# Mutating a nanobody against an eel interferon

The target, interferon a3-like from Anguilla (possibly a single domain of it), had this sequence: MGGDITDARVHVPFPKTLYTSIHKAQVDDKVKFVHASIDQIIKLFDGNLDAVTWNRLKLEHFLIILDRQSRELQKCVSSASKYEKRLNRYFRKLKKNILKQRKYDAHSWELIRKEVLRHLQRLDLIMAATKTSVN

The starting binder was a 118-residue nanobody: QVQLVESGGGLVQPGGSLRLSCVDSRSIFSRYRKNWYRQAPGKERELVAALGTDGDAWYADSVKGRFTISRDNAKNTVYLQMRDLKPEDTAVYYCNLYSVVGLRSTPWGQGTQVTVSS

Computed backbone of the complex, before any changes:
């Protein structure tokens, strides 16, 4: 996938510059960003899931794992991420322009699935970098 | 999970107001969508209001502008403020919580009766 959600009628660019900024940030800022991002990802699934084609038990397990990671990161977060407004704006566009616009149909959920996987891959890299630098 | 307990129903004249409440002793509201349903005699249970985990509210067209869903985090309580009540709002009202993470709802409680008549 070319990195952006593109449809002639819908465009939500992947926030590359946000990840570039985070790559250079201190460990504390990275942890706050990962926590905020996971929280936003979980909130996307608070919608009409009737058209989702995925295995429902696997989806539940996936969300439970994300929620556990969010709670564990929360223990290390003393304040909100300075990127919180940018994250909120981006995820709001995903919800509005992908999910709501298409009335939560199967195609919209597949677009969300791909976008979420892309974010999770980036977040994994951020967390791996924090482990390497901490020893 | 324990059943939620609805309260605040009663007999009211058309145009009147009621506030329903639903108490849950659990402290995990951030991962729950809060819902109010109603069931009129001879009809299926229908969703009338929902409060998402992001704070967005949704209302059925039949109640939009008249009903307001809200929550009080300190009291673990979900409210349904009903204004300008009409005879067609007569029903048993139920609340439930839908776990966005567990993908399941709480069991139905007994509900609270709302009767709108002159």

The site was mostly helical and mixed charged with hydrophobic side chains. The binder's CDR1 loop reached the acidic target residues Asp39, Asp46 and Asp67. CDR2 met target Asp46 and the basic Lys95 and Lys100, while CDR3 lay against target Phe45, Leu59, Leu63 and Ile64 and paired with Glu60.

Every structure and binding effect here was computed rather than measured. Residues are numbered sequentially along each chain, without an antibody numbering scheme. In each round a script mutated the best design so far, and mutations were carried forward only where stated.

## 1. Arg33Asn/Gly102Lys/Arg104Asn

Binder Arg33 and Arg104, which formed salt bridges with target Asp46 and Glu60 respectively, both became asparagine. Gly102, which grazed target Glu60, became lysine. The predicted effect on binding was strongly unfavorable, and no reliable complex emerged. Losing the charge pairs was a plausible cause, though the mutations were not tested separately.

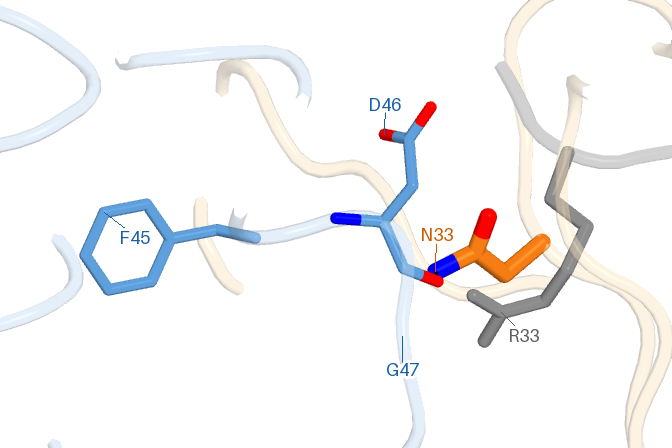
Arg33Asn near target Phe45, Asp46 and Gly47, with the old side chain gray, the new one orange and target residues blue, as in all close-ups. Here and below, any dashes link polar atoms that lie close in one sampled model; the text goes by what most predictions agree on, which may be fewer bonds.

## 2. Gly52Asn

Asparagine replaced Gly52 in CDR2, which only brushed target Asp46. Against the starting design, the variant ranked far lower for predicted binding. Its position on the target was uncertain, so no contacts could explain why this small polar addition cost so much.

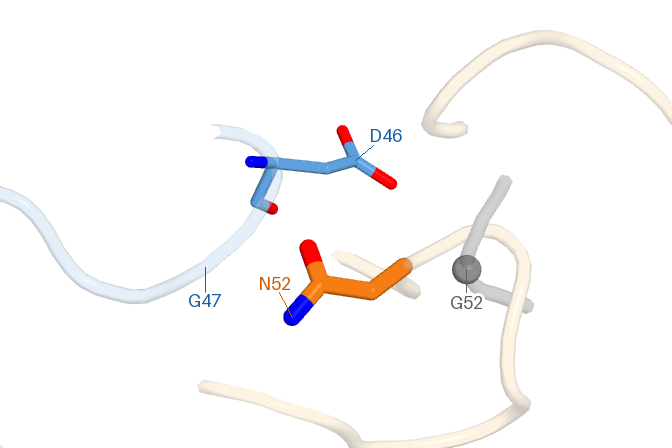
Gly52Asn beside target Asp46 and Gly47.

## 3. Leu103Ile

Leu103 in CDR3 rested against target Leu59 and Glu60 and was exchanged for its isomer, isoleucine. The binder was predicted to stick much less tightly, with no dependable bound arrangement. Such a penalty for shifting a methyl branch may have reflected a fragile starting interface.

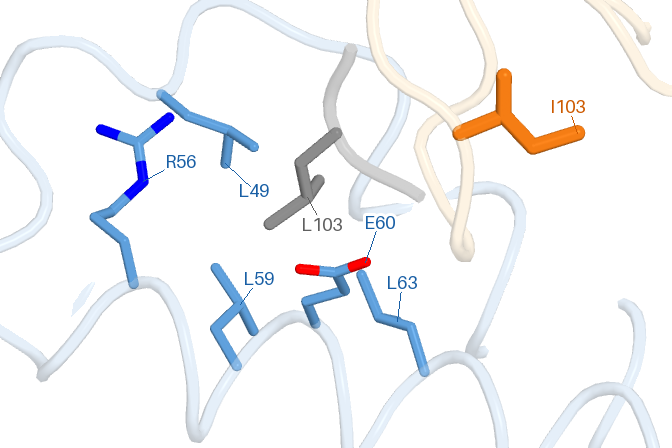
Leu103Ile, overlaid on the earlier design's pose, with target Leu49, Arg56, Leu59, Glu60 and Leu63.

## 4. Thr53Trp/Val101His/Leu103Asn

Binder Thr53, hydrogen-bonded to target Asp46, became tryptophan. Val101, packed against target Leu63, Ile64 and Asp67, became histidine, and Leu103, against target Leu59 and Glu60, became asparagine. Binding was expected to get much weaker, and the complex could not be modelled with confidence. Added bulk in CDR2 or polar groups on a hydrophobic surface could each have been responsible.

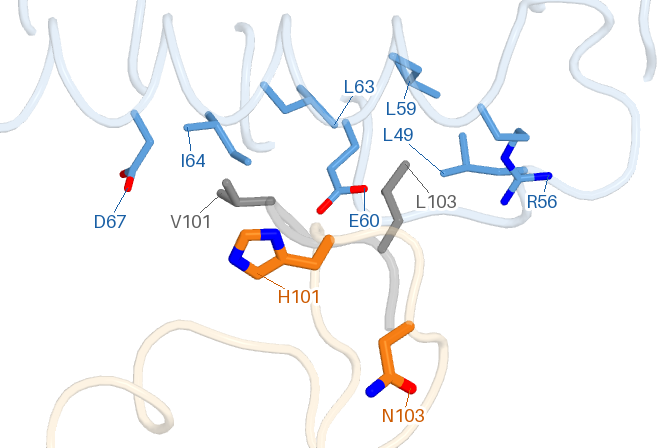
Val101His/Leu103Asn, overlaid on the earlier design's pose, near target Leu59, Glu60, Leu63, Ile64 and Asp67.

## 5. Thr53Arg

Arginine replaced binder Thr53, which nestled against target Asp46 and hydrogen-bonded to it through both backbone and side chain. The computed effect on binding was highly unfavorable, leaving no trustworthy pose. Although arginine complements aspartate in charge, this spot probably needed a compact residue, which would also fit the tryptophan result.

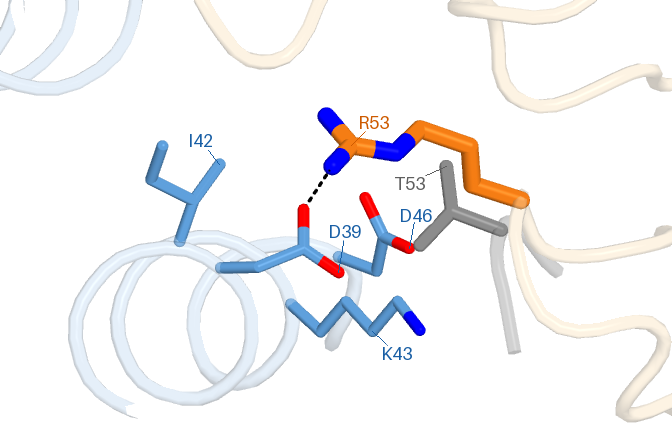
Thr53Arg with target Asp39, Ile42, Lys43 and Asp46.

## 6. Asp54Asn/Tyr98Phe/Gly102Ser

Binder Asp54, which paired with target Lys95 but lay near the like-charged Asp46, became asparagine. Tyr98, skimming target Leu49 and Arg56, became phenylalanine, and Gly102, at the edge of target Glu60, became serine. The variant ranked far below the starting design for predicted binding and had no convincing placement. Any relief of repulsion was apparently outweighed by the lost salt bridge or the CDR3 changes.

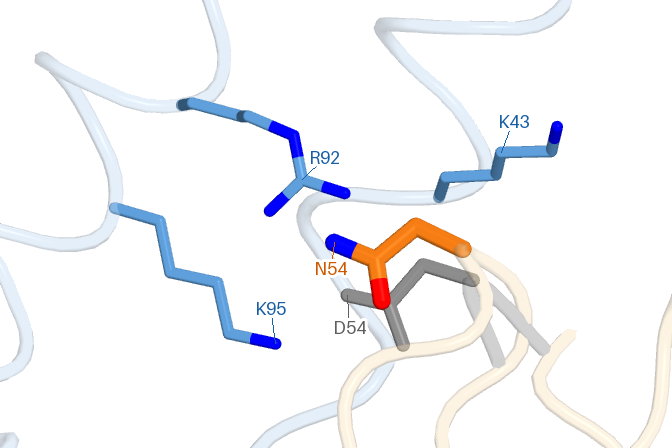
Asp54Asn near target Lys43, Arg92 and Lys95.

## 7. Arg31Ser/Asp56Tyr/Val100Trp

Serine replaced binder Arg31, which bridged target Asp39 and Asp67, leaned on Ile42 and hydrogen-bonded to Ser70. Tyrosine replaced Asp56, the partner of target Lys95 and Lys100, and tryptophan replaced Val100, which sat on target Phe45 and Asp46. The binder was predicted to hold far less tightly, and no credible complex resulted. With all three loops disturbed, no single mutation could be blamed.

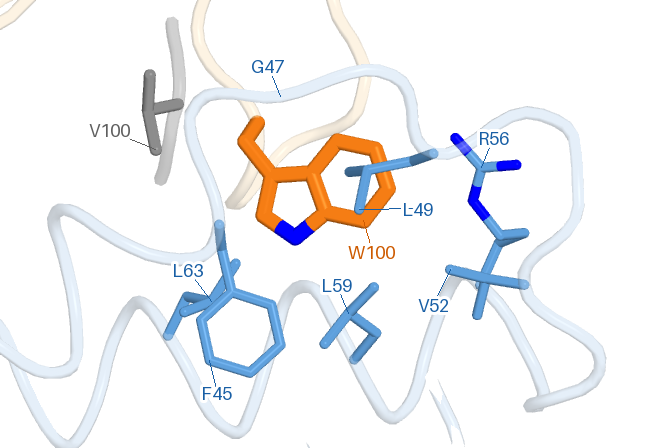
Val100Trp, overlaid on the earlier design's pose, near target Phe45, Leu49, Leu59 and Leu63.

## 8. Trp58Asn

Trp58 in CDR2, which had no consistent contact with the target, became asparagine. Binding was expected to get stronger, and the variant became the best design so far. Asn58 made no lasting contact either, so the contacts did not explain the gain. An indirect effect on loop shape was possible.

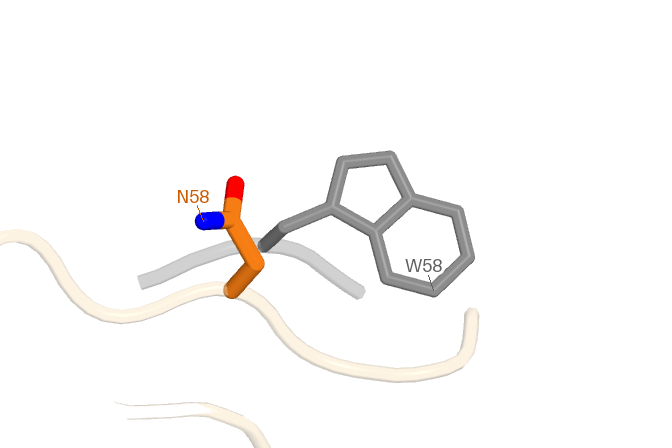
Trp58Asn, with no target residue close enough to be drawn.

## 9. Gly52His

Histidine replaced binder Gly52, still only just within reach of target Asp46. The predicted effect on binding was strongly favorable, and the mutation was carried forward with Asn58.

His52 packed against target Asp46 and hydrogen-bonded to both its side chain and its backbone. The ring probably filled empty space while placing its polar atoms well. Asparagine in round 2 may have lacked that shape, although it was tested with Trp58 still present.

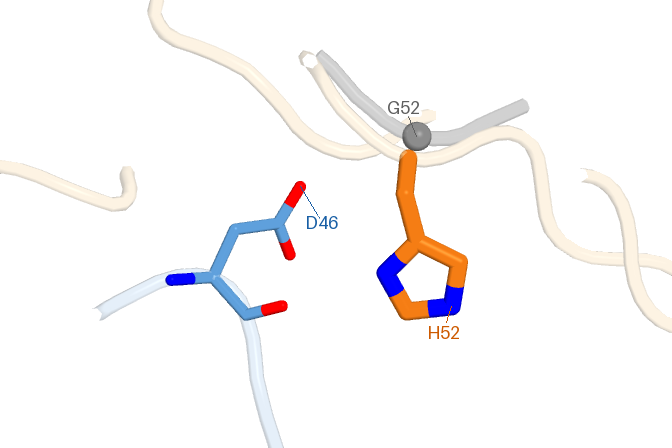
Gly52His beside target Asp46.

## 10. Arg31Tyr/Asp56Asn/Val100Ala

Binder Arg31, bridging target Asp39 and Asp67, became tyrosine. Asp56, paired with target Lys95 and Lys100, became asparagine, and Val100, against target Phe45 and Asp46, became alanine. Compared with the best design so far, the variant ranked far lower for computed binding, and its docking was unresolved. Lost charges and reduced packing may both have contributed.

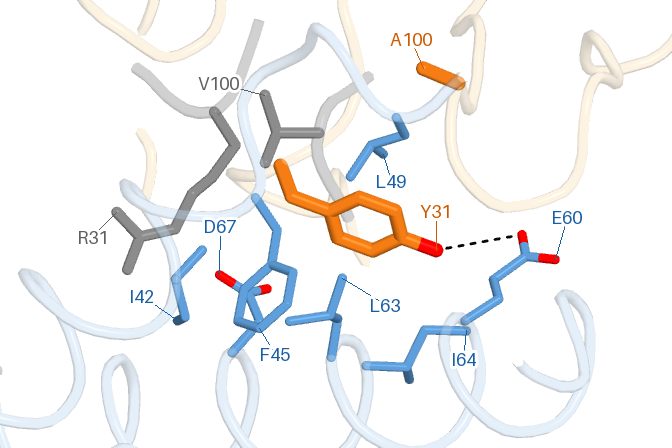
Arg31Tyr/Val100Ala near target Ile42, Phe45, Leu63 and Asp67.

## 11. Leu103Ile

Binder Leu103, now touching target Leu63 as well as Leu59 and Glu60, was again changed to isoleucine. The binder was predicted to stick about as tightly as before, and leucine stayed. Ile103 touched the same residues. The contrast with round 3 suggested that the improved design could absorb a change the starting one could not.

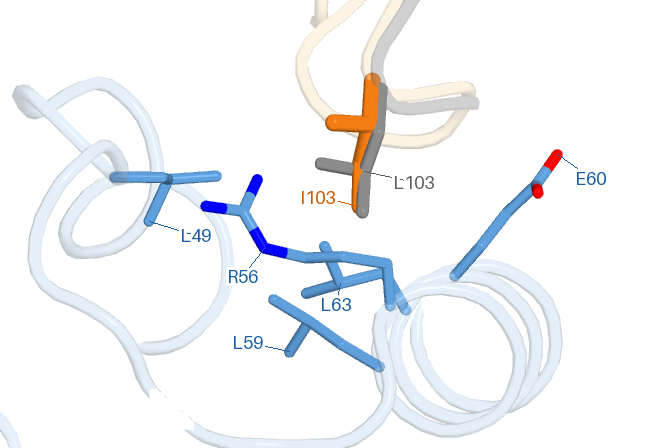
Leu103Ile with target Leu49, Arg56, Leu59, Glu60 and Leu63.

## 12. Tyr98Ile

Isoleucine replaced Tyr98 in CDR3, whose only target contact was a glancing one with Leu49. Binding was expected to get much weaker. Ile98 made no steady contact, and binder Val100 and Leu103 lost their packing on target Phe45 and Leu59 respectively. The tyrosine therefore seemed to support the loop, holding its neighbors against the target.

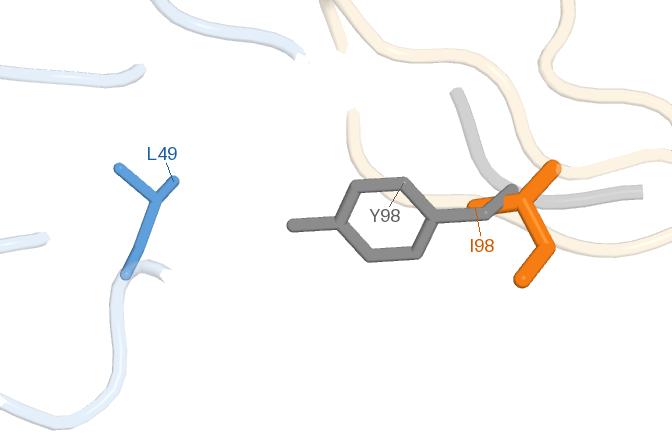
Tyr98Ile near target Leu49.

## 13. Arg31Thr/Asp54Ser/Asp56Glu

Binder Arg31, engaged with target Asp39, Ile42, Asp67 and Ser70, became threonine. Asp54, paired with target Lys95, became serine, and Asp56, paired with target Lys95 and Lys100, became glutamate. The predicted effect on binding was unfavorable.

Thr31 merely grazed target Ile42, Ser54 barely reached Lys95, and Glu56 kept only the bridge to Lys100. Binder Arg33, Thr53 and Val100 gained packing, but apparently too little to offset the missing salt bridges.

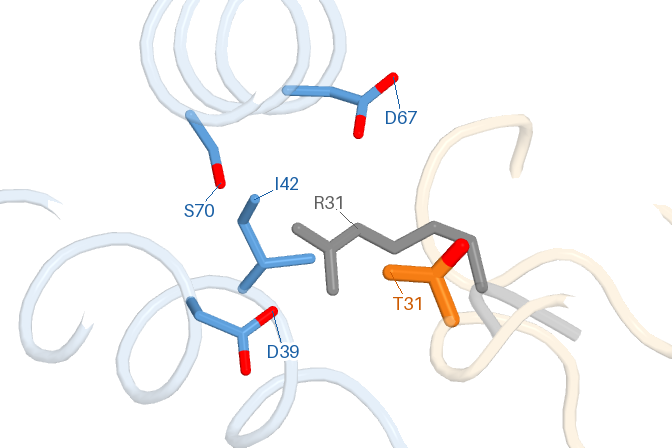
Arg31Thr with target Asp39, Ile42, Asp67 and Ser70.

## 14. Val100Ser

Serine replaced binder Val100, which lay against target Phe45 and Asp46. The variant ranked far below the best design so far for predicted binding, with no well-defined complex. A small polar group probably could not replace valine's hydrophobic packing. Since alanine and tryptophan had also appeared in unfavorable combinations, size may have mattered too.

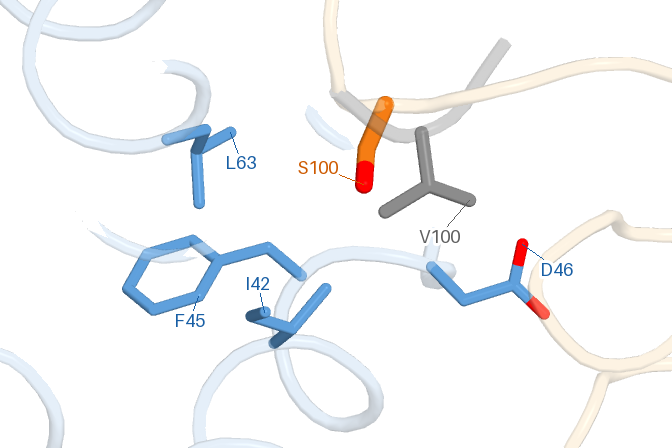
Val100Ser near target Ile42, Phe45, Asp46 and Leu63.

## 15. Phe29Ser/Ser30Asn/Leu103Ile

In CDR1, Phe29 became serine and Ser30 became asparagine; neither original residue touched the target consistently. Leu103, against target Leu59, Glu60 and Leu63, became isoleucine. The binder was predicted to stick more tightly, and all three mutations were kept.

Ser29 made no steady contact, but Asn30 hydrogen-bonded to target Asp39 and packed against Lys43. Ile103 extended its contacts to target Leu49 and Arg56. Binder Arg33 added packing and a hydrogen bond to the backbone of target Asp46, and Val100 reached target Ile42. Because Leu103Ile alone had been neutral in round 11, the CDR1 pair probably contributed, though their individual roles remained unknown.

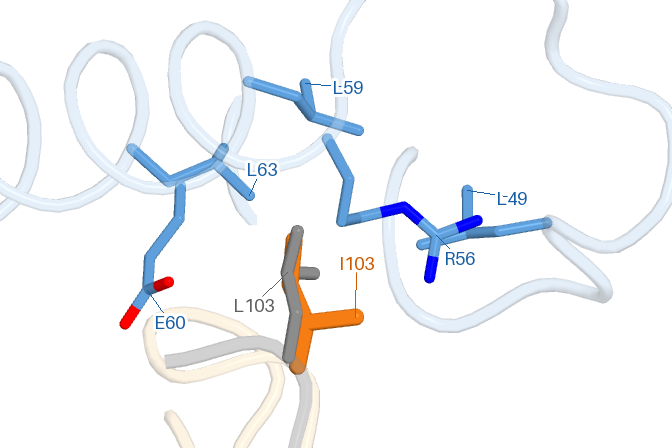
Leu103Ile among target Leu49, Arg56, Leu59, Glu60 and Leu63.

## 16. Asp54Glu

By now binder Asp54 formed salt bridges with target Arg92 and Lys95, plus a backbone hydrogen bond with Arg92. It was lengthened to glutamate. Binding was expected to get weaker. Glu54 retained only the bridge to target Lys95, and binder Asp56 lost its own bridges to target Arg92 and Lys95. The extra methylene probably upset a network that depended on spacing as well as charge.

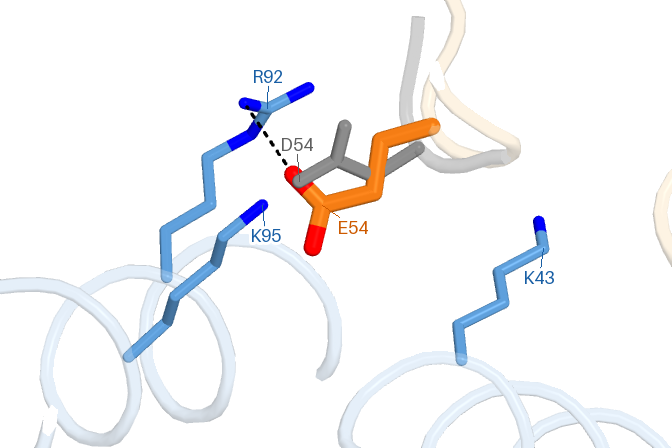
Asp54Glu with target Lys43, Arg92 and Lys95.

## 17. Arg33Lys/Gly102Lys/Ile103Trp

Lysine replaced both binder Arg33, which gripped target Asp46 through charge, packing and hydrogen bonding, and Gly102, which skirted target Glu60. Tryptophan replaced Ile103, lodged among target Leu49, Arg56, Leu59, Glu60 and Leu63. The computed effect on binding was strongly unfavorable.

Lys33 kept only the salt bridge, and Lys102 still scarcely met target Glu60. Trp103 retained the same neighbors. Binder Arg31 gained packing on target Asp67, but Val100 lost target Ile42 and Phe45. Extra bulk may have displaced CDR3, compounding the losses at position 33.

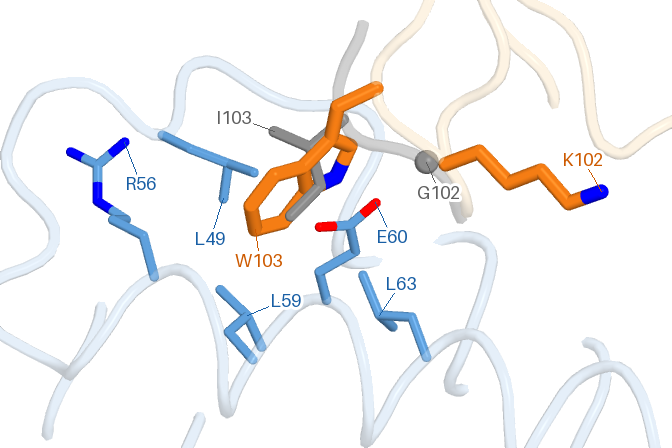
Ile103Trp/Gly102Lys near target Leu49, Arg56, Leu59, Glu60 and Leu63.

## 18. Arg31Phe/Tyr98Arg/Arg104Lys

Binder Arg31, bridging target Asp39 and Asp67, became phenylalanine. Tyr98, lightly touching target Leu49, became arginine, and Arg104, paired with target Glu60, became lysine. Measured against no experiment but compared computationally with the best design so far, the variant ranked far lower for predicted binding and gave no reliable pose. Removing the charge at position 31 and the inferred loop support at 98 were both plausible causes.

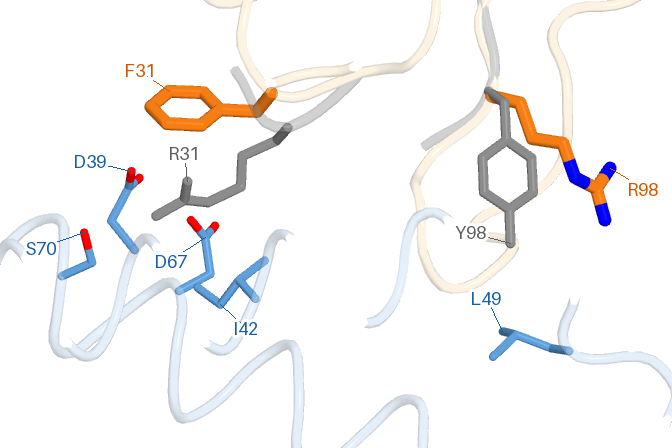
Arg31Phe/Tyr98Arg, overlaid on the earlier design's pose, near target Asp39, Ile42, Leu49, Asp67 and Ser70.

## The resulting design

The best design overall came from round 15 and carried Phe29Ser/Ser30Asn/Gly52His/Trp58Asn/Leu103Ile. It ranked far above the start for predicted binding, and its interface was modelled with confidence.

Its sequence was: QVQLVESGGGLVQPGGSLRLSCVDSRSISNRYRKNWYRQAPGKERELVAALHTDGDANYADSVKGRFTISRDNAKNTVYLQMRDLKPEDTAVYYCNLYSVVGIRSTPWGQGTQVTVSS

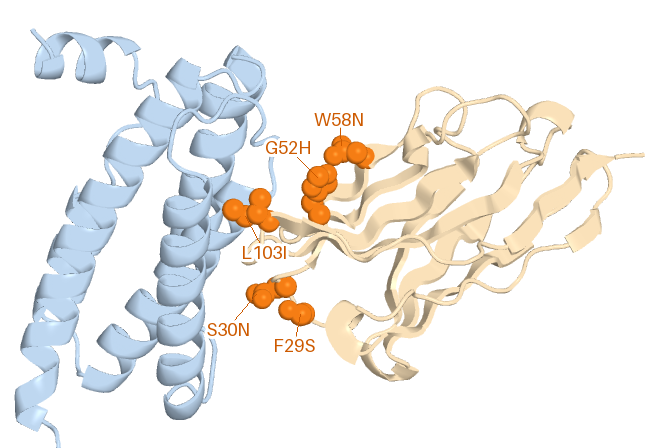
The whole final complex, with the target pale blue, the binder pale orange and side chains that differ from the start as orange spheres.

## What this target wants from a binder

The predictions favored surrounding target Asp46 with binder Arg33, His52 and a compact Thr53. They also favored matched charges: binder Arg31 between target Asp39 and Asp67, Arg104 against target Glu60, and the short acids Asp54 and Asp56 against target Arg92 and Lys95. Binder Asn30 offered a further hydrogen bond to target Asp39. The arginines and Asp56 were only changed in combinations, so their individual importance was less certain.

In CDR3, the predictions favored medium-sized aliphatic side chains: Val100 on target Ile42 and Phe45, Val101 on target Leu63 and Ile64, and isoleucine or leucine at 103 on target Leu59 and Leu63, apparently supported by binder Tyr98.

They argued against long side chains at binder position 53, glutamate at 54, polar or bulky replacements at the CDR3 packing positions, and removing paired charges. Sparse contact did not make a position unimportant: Gly52His, Trp58Asn and Tyr98Ile each changed predicted binding where the original residue had touched little or nothing.